# An antibody against a DRBM domain-containing protein, one side chain at a time

An arginine in a loop of the target lay between two kinds of surface: a helical patch bearing leucines, and a region of strands and turns dotted with acidic residues. This was the site covered by an antibody Fv designed against a DRBM domain-containing protein from Hydnum rufescens UP504. Every structure and effect on binding described here came from a model's predictions, and none was measured.

Target sequence: MSSSHPSVTKAGEHIRLLNKCLRRSKRELRWKEESIEVSAHQKSTRWQATAIVDGDPLGSGSGGQLKVAKDQAAREALIKLGIIEGPKCVTV

Starting design: VH: QVQLLESGAELARPGASVKLSCKASGYIFAYDYIQWVRQRPGQGLEWIGAIRLSSGSARYSQKFKGKATLTADTSSSTASMQLSSLASEDSAVYYCARGLDAFAYWGQGTSVTVSS VL: DIQMTQSPSSLSASLGGKVTITCKANQDIKSYLAWYQHKPGKGPRLLIYYADYLRSGISSRFSGSGSGRDYSFSISNLEPEDAATYYCLQSFSYPRTFGGGTKLEIK

Folding the sequences together gives this model.
């Protein structure tokens, strides 16, 4: 007995939230997507994604899958937009 | 729906000060900056400085340090630039723009004329 | 400070033609470059951002390209309303710096 599948919503939650917030605010969202082969021996690929809001690159991310890289970039953008809270500084 | 409303034209004497305003409409995000840009007659665009609306933190072109003072009133979504010790070379059109890198939204400009 | 050298400073072209304007930075600006159209009595208008992204609602007759230090902007199929002064802007670092501008006349 197992759930039907991982939620697509959870796998892209920051992408979806960013899209929702920017659509409501009528702000332009574009993506820069790049792939880099990191091991020809293993044929592995690294993705880099940048979320561009009204021409401002507000978040970047990387990962083994484009969706992961984009979700990380969306999370950074959401933090900079002030929509979600970022990591807190630890007092030394 | 993002719009920038700039204050009206200014006529000033040498040595005076003026305060230009730029009111942003629409939703204001924590990252939003107001940029200030000038164009003197027959010249190109010059960057003056930038202010972050949420914090009031400002940066200035070296040329305009001591000349321009940027402030922000978060409650009214208004950025202001005060120009002090006005001289004839300060006569120009002053623009505000909204954005960090691309300056996607611009006001129509405020004319400042400094004459004896 | 990053210096932007924009060329040419002026040019004249015929309707339906194509023009290309260049901006060269004195250091790598990582595609943090935008192109603006400026007409008298109006605020500048953003056309291209992040070197080669066409802003939504801007005609596809406008295009940008380049990387590193060298960037180009082109207008194809020139129309009378394209007469304006065009500027590049770098935003890789503070202070932000504009190119010197290119005045385009349509003859």
């Amino acid at each position: 007995m197992s759930s039907s599948h991982p939620s697509v919503t959870k796998a892209g939650e920051h992408i979806r939230l960013l899209n929702k917030c920017l659509r409501r605010s009528k702000r332009e969202l574009r993506w820069k997507e790049e792939s880099i082969e990191v091991s020809a021996h293993q044929k592995s690929t690294r993705w880099q994604a940048t979320a561009i809001v009204d021409g401002d690159p507000l978040g970047s991310g990387s990962g083994g899958q484009l969706k992961v890289a984009k979700d990380q970039a969306a999370r950074e953008a959401l933090i900079k937009l002030g929509i979600i809270e970022g990591p807190k500084c630890v007092t030394v | 729906q993002v719009q920038l409303l700039e204050s009206g034209a200014e006529l000033a004497r040498p040595g005076a000060s003026v305060k230009l305003s730029c009111k942003a409409s629409g939703y204001i995000f924590a990252y939003d900056y107001i940029q200030w840009v000038r164009q003197r007659p027959g010249q190109g665009l010059e960057w003056i400085g930038a202010i972050r609306l949420s914090s009031g933190s400002a940066r200035y072109s070296q040329k305009f340090k001591g000349k321009a003072t940027l402030t922000a009133d978060t409650s009214s979504s208004t950025a202001s630039m005060q120009l002090s010790s006005l001289a004839s070379e300060d006569s120009a059109v002053y623009y505000c723009a909204r954005g960090l890198d691309a300056f996607a939204y611009w006001g129509q400009g405020t004319s400042v004329t400094v004459s004896s | 400070d990053i210096q932007m050298t924009q060329s040419p400073s002026s040019l004249s072209a015929s309707l339906g033609g194509k023009v290309t304007i260049t901006c060269k930075a004195n250091q790598d600006i990582k595609s943090y470059l935008a192109w603006y159209q400026h007409k008298p009595g109006k605020g500048p208008r953003l056309l291209i951002y992040y070197a080669d992204y066409l802003r939504s609602g801007i005609s596809s007759r406008f295009s940008g390209s380049g990387s590193g230090r060298d960037y180009s902007f082109s207008i194809s199929n020139l129309e009378p309303e394209d007469a304006a002064t065009y500027y590049c802007l770098q935003s890789f670092s503070y202070p932000r710096t504009f190119g010197g501008g290119t005045k385009l006349e349509i003859k």

Numbering runs sequentially along each chain, not by an antibody scheme. H: marks the heavy chain and L: the light chain; target residues have no prefix. At the start, CDR-H1 lay against the arginine, R27, and the helical patch. CDR-H3 followed D54 through P57, while the CDR-L2 region covered E28, R30, K32 and I52.

## The loops around P57 and R27

The first mutant, Y to Q at position L:50, was predicted to boost binding and became the current lead. In CDR-L2, the tyrosine had rested against K32, I52 and P57, whereas glutamine touched only P57. Lost contacts do not explain a gain, but a slimmer, flexible polar group may have fitted this spot more easily than a ring.

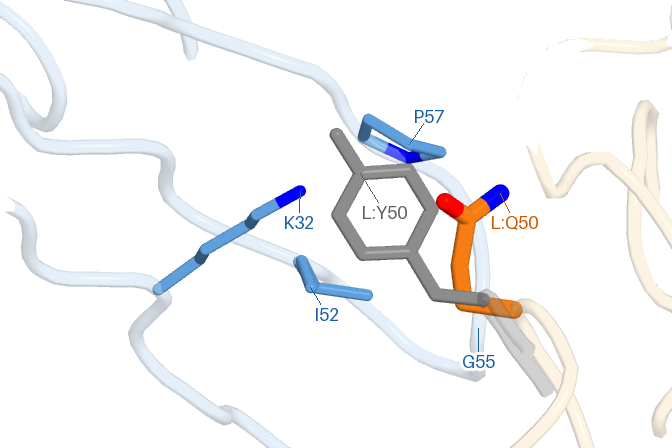
Y (gray) to Q (orange) at position L:50, with target K32, I52 and P57 in blue. Only one of the repeated predictions is pictured each time, with dashes for its possible hydrogen bonds; the description keeps to bonds found in a majority of the models.

With D to Q at position H:32, the antibody was far less likely to bind, by the model. The CDR-H1 aspartate had formed a salt bridge with R27, which neutral glutamine cannot do. That loss was a plausible cause, although the mutant could not be placed reliably enough to read its contacts.

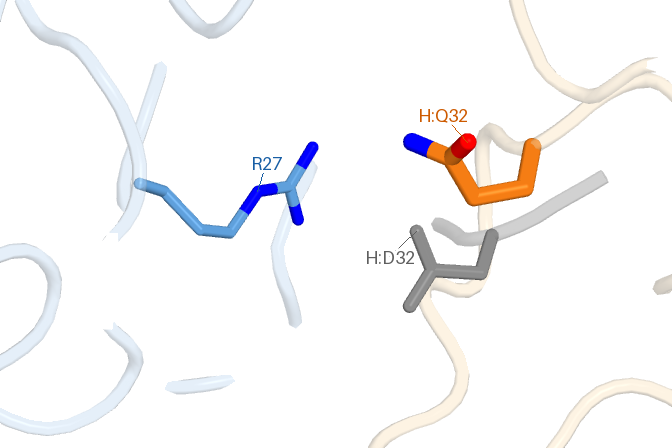
D to Q at position H:32, beside target R27.

Changing D to S at position H:101 boosted predicted binding, and the serine was carried forward. This CDR-H3 aspartate had touched P57 and held its negative charge close to that of D56. Serine kept the backbone hydrogen bond to D56 and settled against that residue, probably benefiting from the removal of charge repulsion.

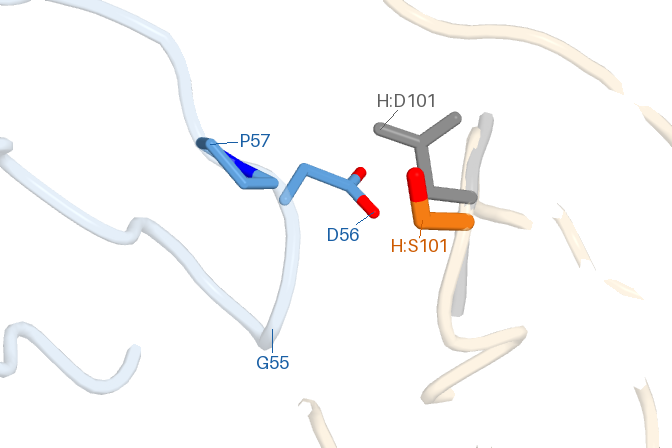
D to S at position H:101, with target G55, D56 and P57.

Q to F at position L:50 was predicted to diminish binding, so glutamine stayed. Phenylalanine kept the contact with P57 and reached I52 as well. Both rings tried here had thus touched more of the target than glutamine yet fared worse, suggesting that aromatic bulk was a poor fit.

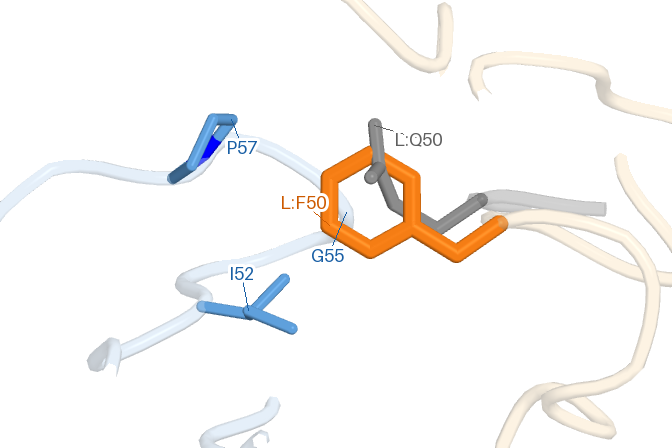
Q to F at position L:50, near target I52 and P57.

## The flanks of the site, at R30 and S25

The model made Y to D at position L:53 less likely to bind than the current lead. The CDR-L2 tyrosine had lain against R30 and I52, and aspartate exchanged that packing for a salt bridge with R30. Charged groups must shed water to pair, so the bridge may not have repaid the loss of the ring.

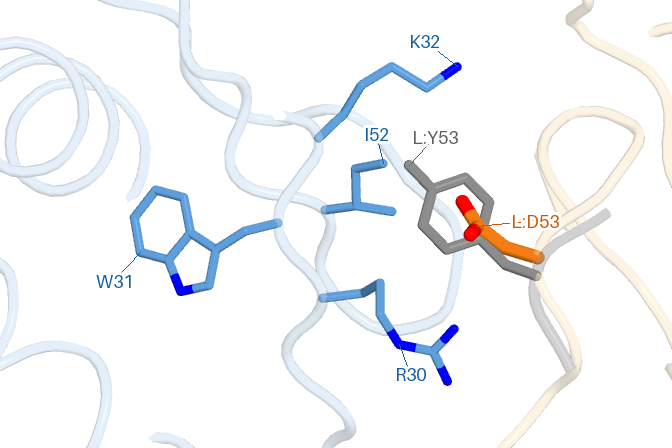
Y to D at position L:53, with target R30, W31, K32 and I52.

Y to F at position H:27 left predicted binding about the same and was not adopted. Either CDR-H1 residue hydrogen-bonded to the target's R27 through its backbone, an interaction that did not need the tyrosine hydroxyl.

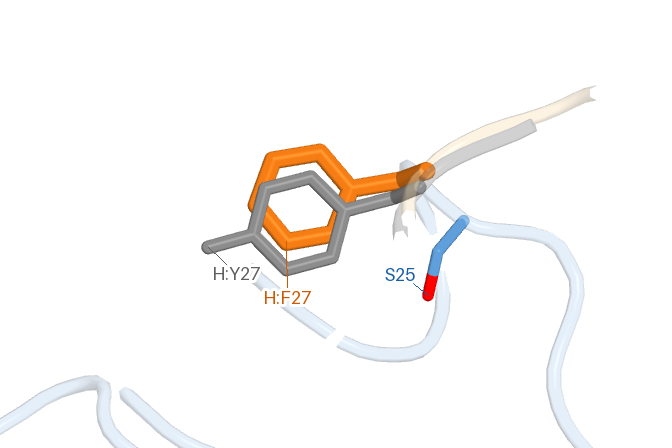
Y to F at position H:27, beside target S25.

For Y to E at position L:53, the prediction was sharply diminished binding. Like aspartate, glutamate bridged to R30 and gave up the packing on R30 and I52. The extra reach of its side chain offered no rescue, and the contacts did not show why it fared so much worse.

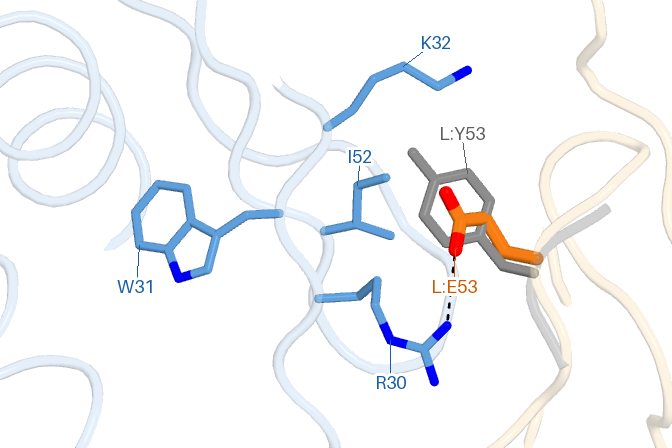
Y to E at position L:53, with target R30, W31, K32 and I52.

## The heavy chain on either side of R27

A mutant with Y to N at position H:105 was more likely to bind, by the model, and took over as the current lead. The CDR-H3 tyrosine had touched and hydrogen-bonded to D54, while asparagine made no lasting contact with the target. Elsewhere, H:R98 came to rest against R27. Removing the ring may have let its neighbours settle, though the contacts alone did not establish the reason.

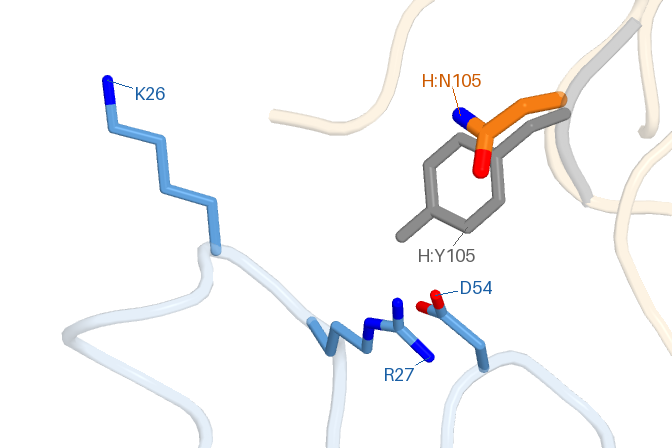
Y to N at position H:105, near target K26, R27 and D54.

Predicted binding hardly moved with F to L at position H:29, and phenylalanine was retained. Its ring had reached from CDR-H1 to S25, R27, L81 and I83; leucine met only R27. H:Y27 gained contact with R24 and L:Q50 with I52, while H:R98 left R27, so gains and losses may have balanced.

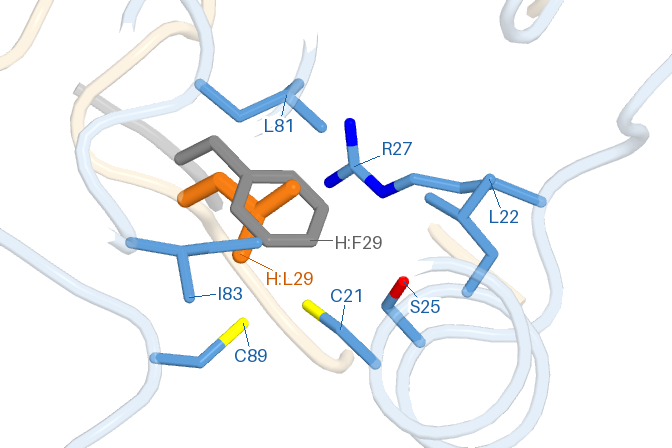
F to L at position H:29, among target S25, R27, L81 and I83.

## The charged stretch from R27 to R30

Y to W at position L:49 was predicted to diminish binding greatly. This framework tyrosine had hydrogen-bonded to E28 while fitting against E28, R30, I52 and G55. Tryptophan kept those neighbours and added D54, but lost the hydrogen bond. H:S101, H:A104 and L:Q50 also lost packing, although H:Y27 and H:L100 gained contacts. The larger ring probably disturbed a close fit.

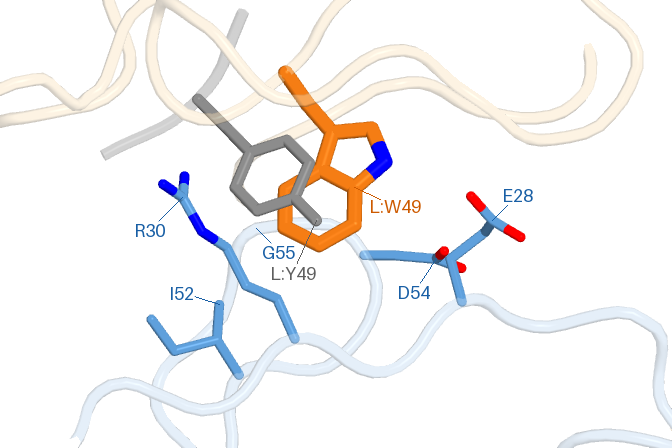
Y to W at position L:49, with target E28, R30, I52, D54 and G55.

By the model, D to N at position H:32 made binding less likely. Asparagine has nearly the shape of aspartate without the charge, and it held no stable contact in place of the R27 salt bridge. H:R98 also slipped off R27, and H:A104 off D54. With both amides falling short, the negative charge appeared to be what mattered.

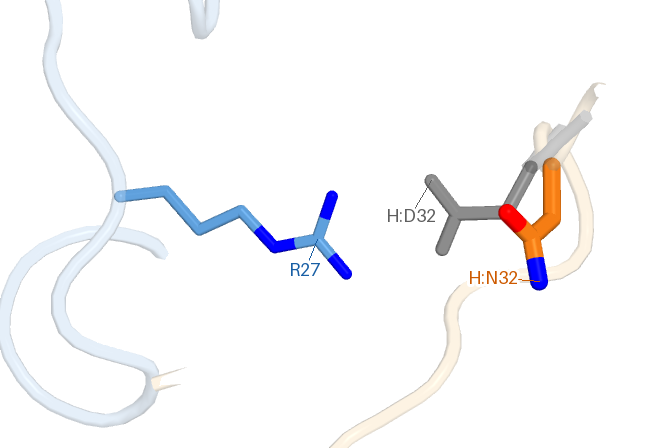
D to N at position H:32, beside target R27.

After Y to S at position L:49, the modelled antibody was much less likely to bind. Serine hydrogen-bonded to the G55 backbone but supplied neither the tyrosine's packing nor its bond to E28. The antibody shifted on the target: H:Y31 and H:Y33 found new contacts around K80 to I83, while H:Y27 lost S25 and R27 and H:F29 lost L81. The tyrosine therefore seemed to help set the binder's orientation.

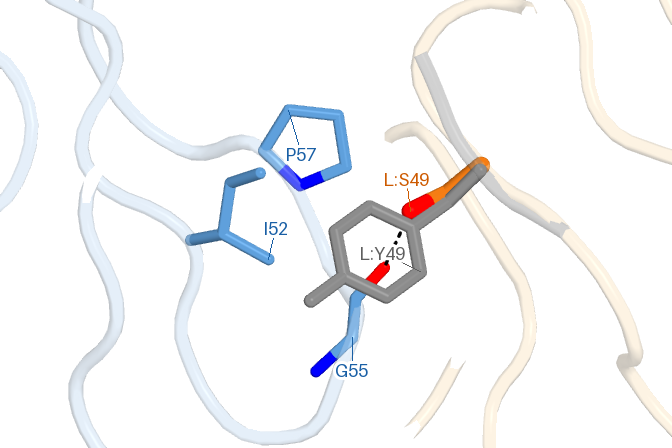
Y to S at position L:49, with the old binder laid onto the new pose near target I52, G55 and P57.

Y to G at position L:53 diminished predicted binding. Without a side chain, the position lost R30 and I52, and neighbouring L:L54 lost its backbone hydrogen bond to R30. A new contact between L:S56 and E28 apparently did not compensate. Together with the acidic mutants, this pointed to the value of the ring's packing.

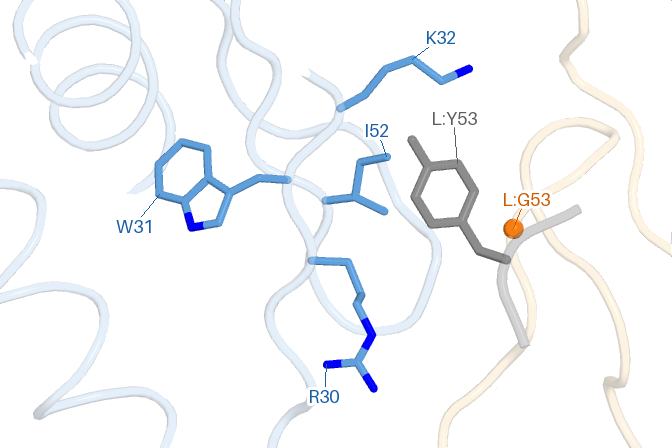
Y to G at position L:53, with target R30, W31, K32 and I52.

The mutant carrying S to F at position L:56 was about as likely to bind as the current lead, by the model, and serine stayed. The backbone hydrogen bond from this CDR-L2 position to E28 survived. Phenylalanine also leaned on E28, but a nonpolar ring probably gained little against a charged residue.

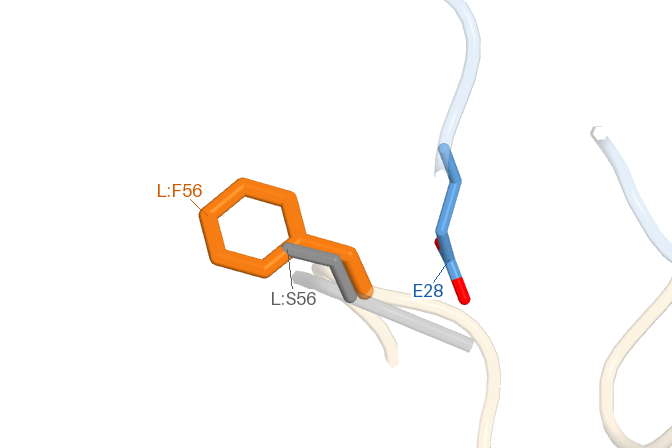
S to F at position L:56, beside target E28.

## The heavy chain at L81 and D56

F to S at position H:29 was predicted to diminish binding. Of the ring's partners, serine retained only L81, and H:Y27 moved against R27 as H:R98 left it. Since leucine had been tolerated despite also losing contacts, the position seemed to need hydrophobic bulk more than a ring as such.

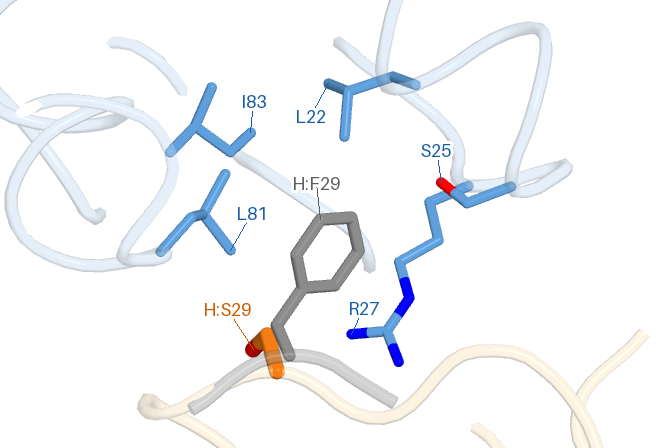
F to S at position H:29, among target S25, R27, L81 and I83.

Y to W at position H:31 made no clear difference to predicted binding and was not kept. The CDR-H1 tyrosine had hydrogen-bonded to D56 and touched D56, L58 and L81. Tryptophan left D56 and lay against L58, K80 and L81, perhaps making up for the polar bond with its broader surface.

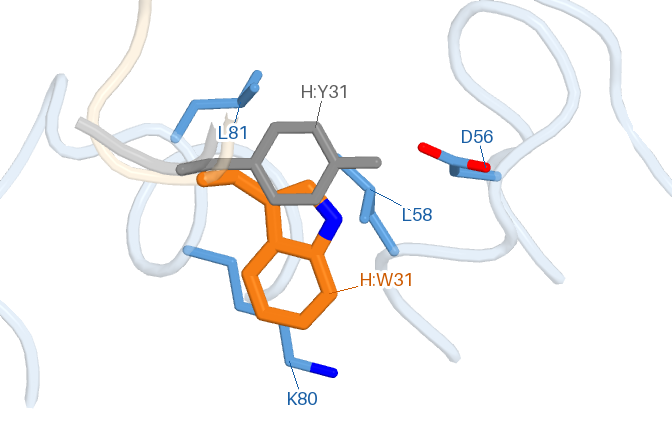
Y to W at position H:31, with target D56, L58, K80 and L81.

With L to K at position H:100, predicted binding was essentially unchanged, and leucine remained. Both residues met D56 only through a hydrogen bond from the CDR-H3 backbone. Lysine formed no salt bridge, which may explain why its charge brought no benefit.

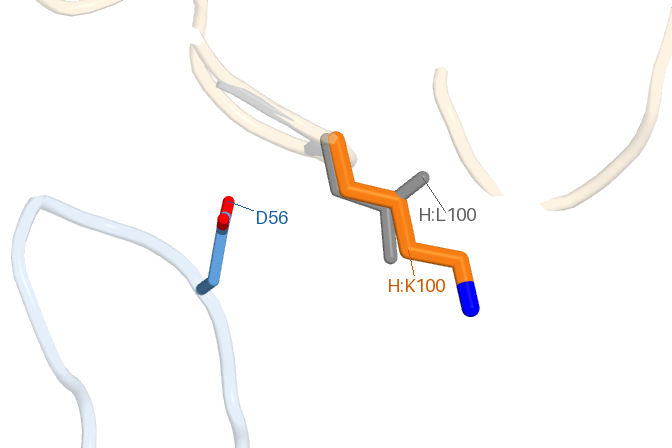
L to K at position H:100, beside target D56.

## The interface as a whole

The best design combined Y to Q at position L:50, D to S at position H:101 and Y to N at position H:105. By the model, it was far more likely to bind than the starting antibody, and its interface was predicted with confidence.

Final design: VH: QVQLLESGAELARPGASVKLSCKASGYIFAYDYIQWVRQRPGQGLEWIGAIRLSSGSARYSQKFKGKATLTADTSSSTASMQLSSLASEDSAVYYCARGLSAFANWGQGTSVTVSS VL: DIQMTQSPSSLSASLGGKVTITCKANQDIKSYLAWYQHKPGKGPRLLIYQADYLRSGISSRFSGSGSGRDYSFSISNLEPEDAATYYCLQSFSYPRTFGGGTKLEIK

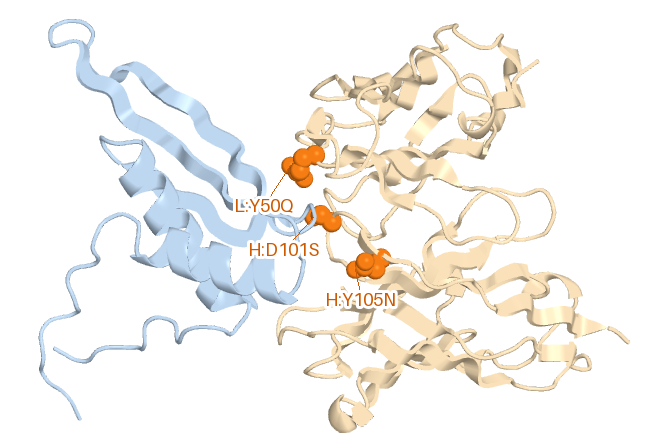
The final complex, with the target pale blue, the binder pale orange and the changed side chains as orange spheres.

Against this target, the predictions favored an aspartate at H:32 to pair with R27, and a sizeable hydrophobic residue at H:29 beside the helical patch. On the strand side they favored tyrosine at L:49, where it both packed and hydrogen-bonded to E28, and at L:53, across R30 and I52. CDR-H3 held D56 through its backbone from H:100 to H:102 and did better with a small neutral residue at H:101. Amides were preferred to rings at L:50 and H:105, while H:27, H:31, H:100 and L:56 each tolerated the one alternative tried.

The predictions argued against neutralizing H:32, placing an acid at H:101 next to D56, shrinking H:29 to serine, making L:49 larger or smaller, or giving up the L:53 ring, even for a salt bridge.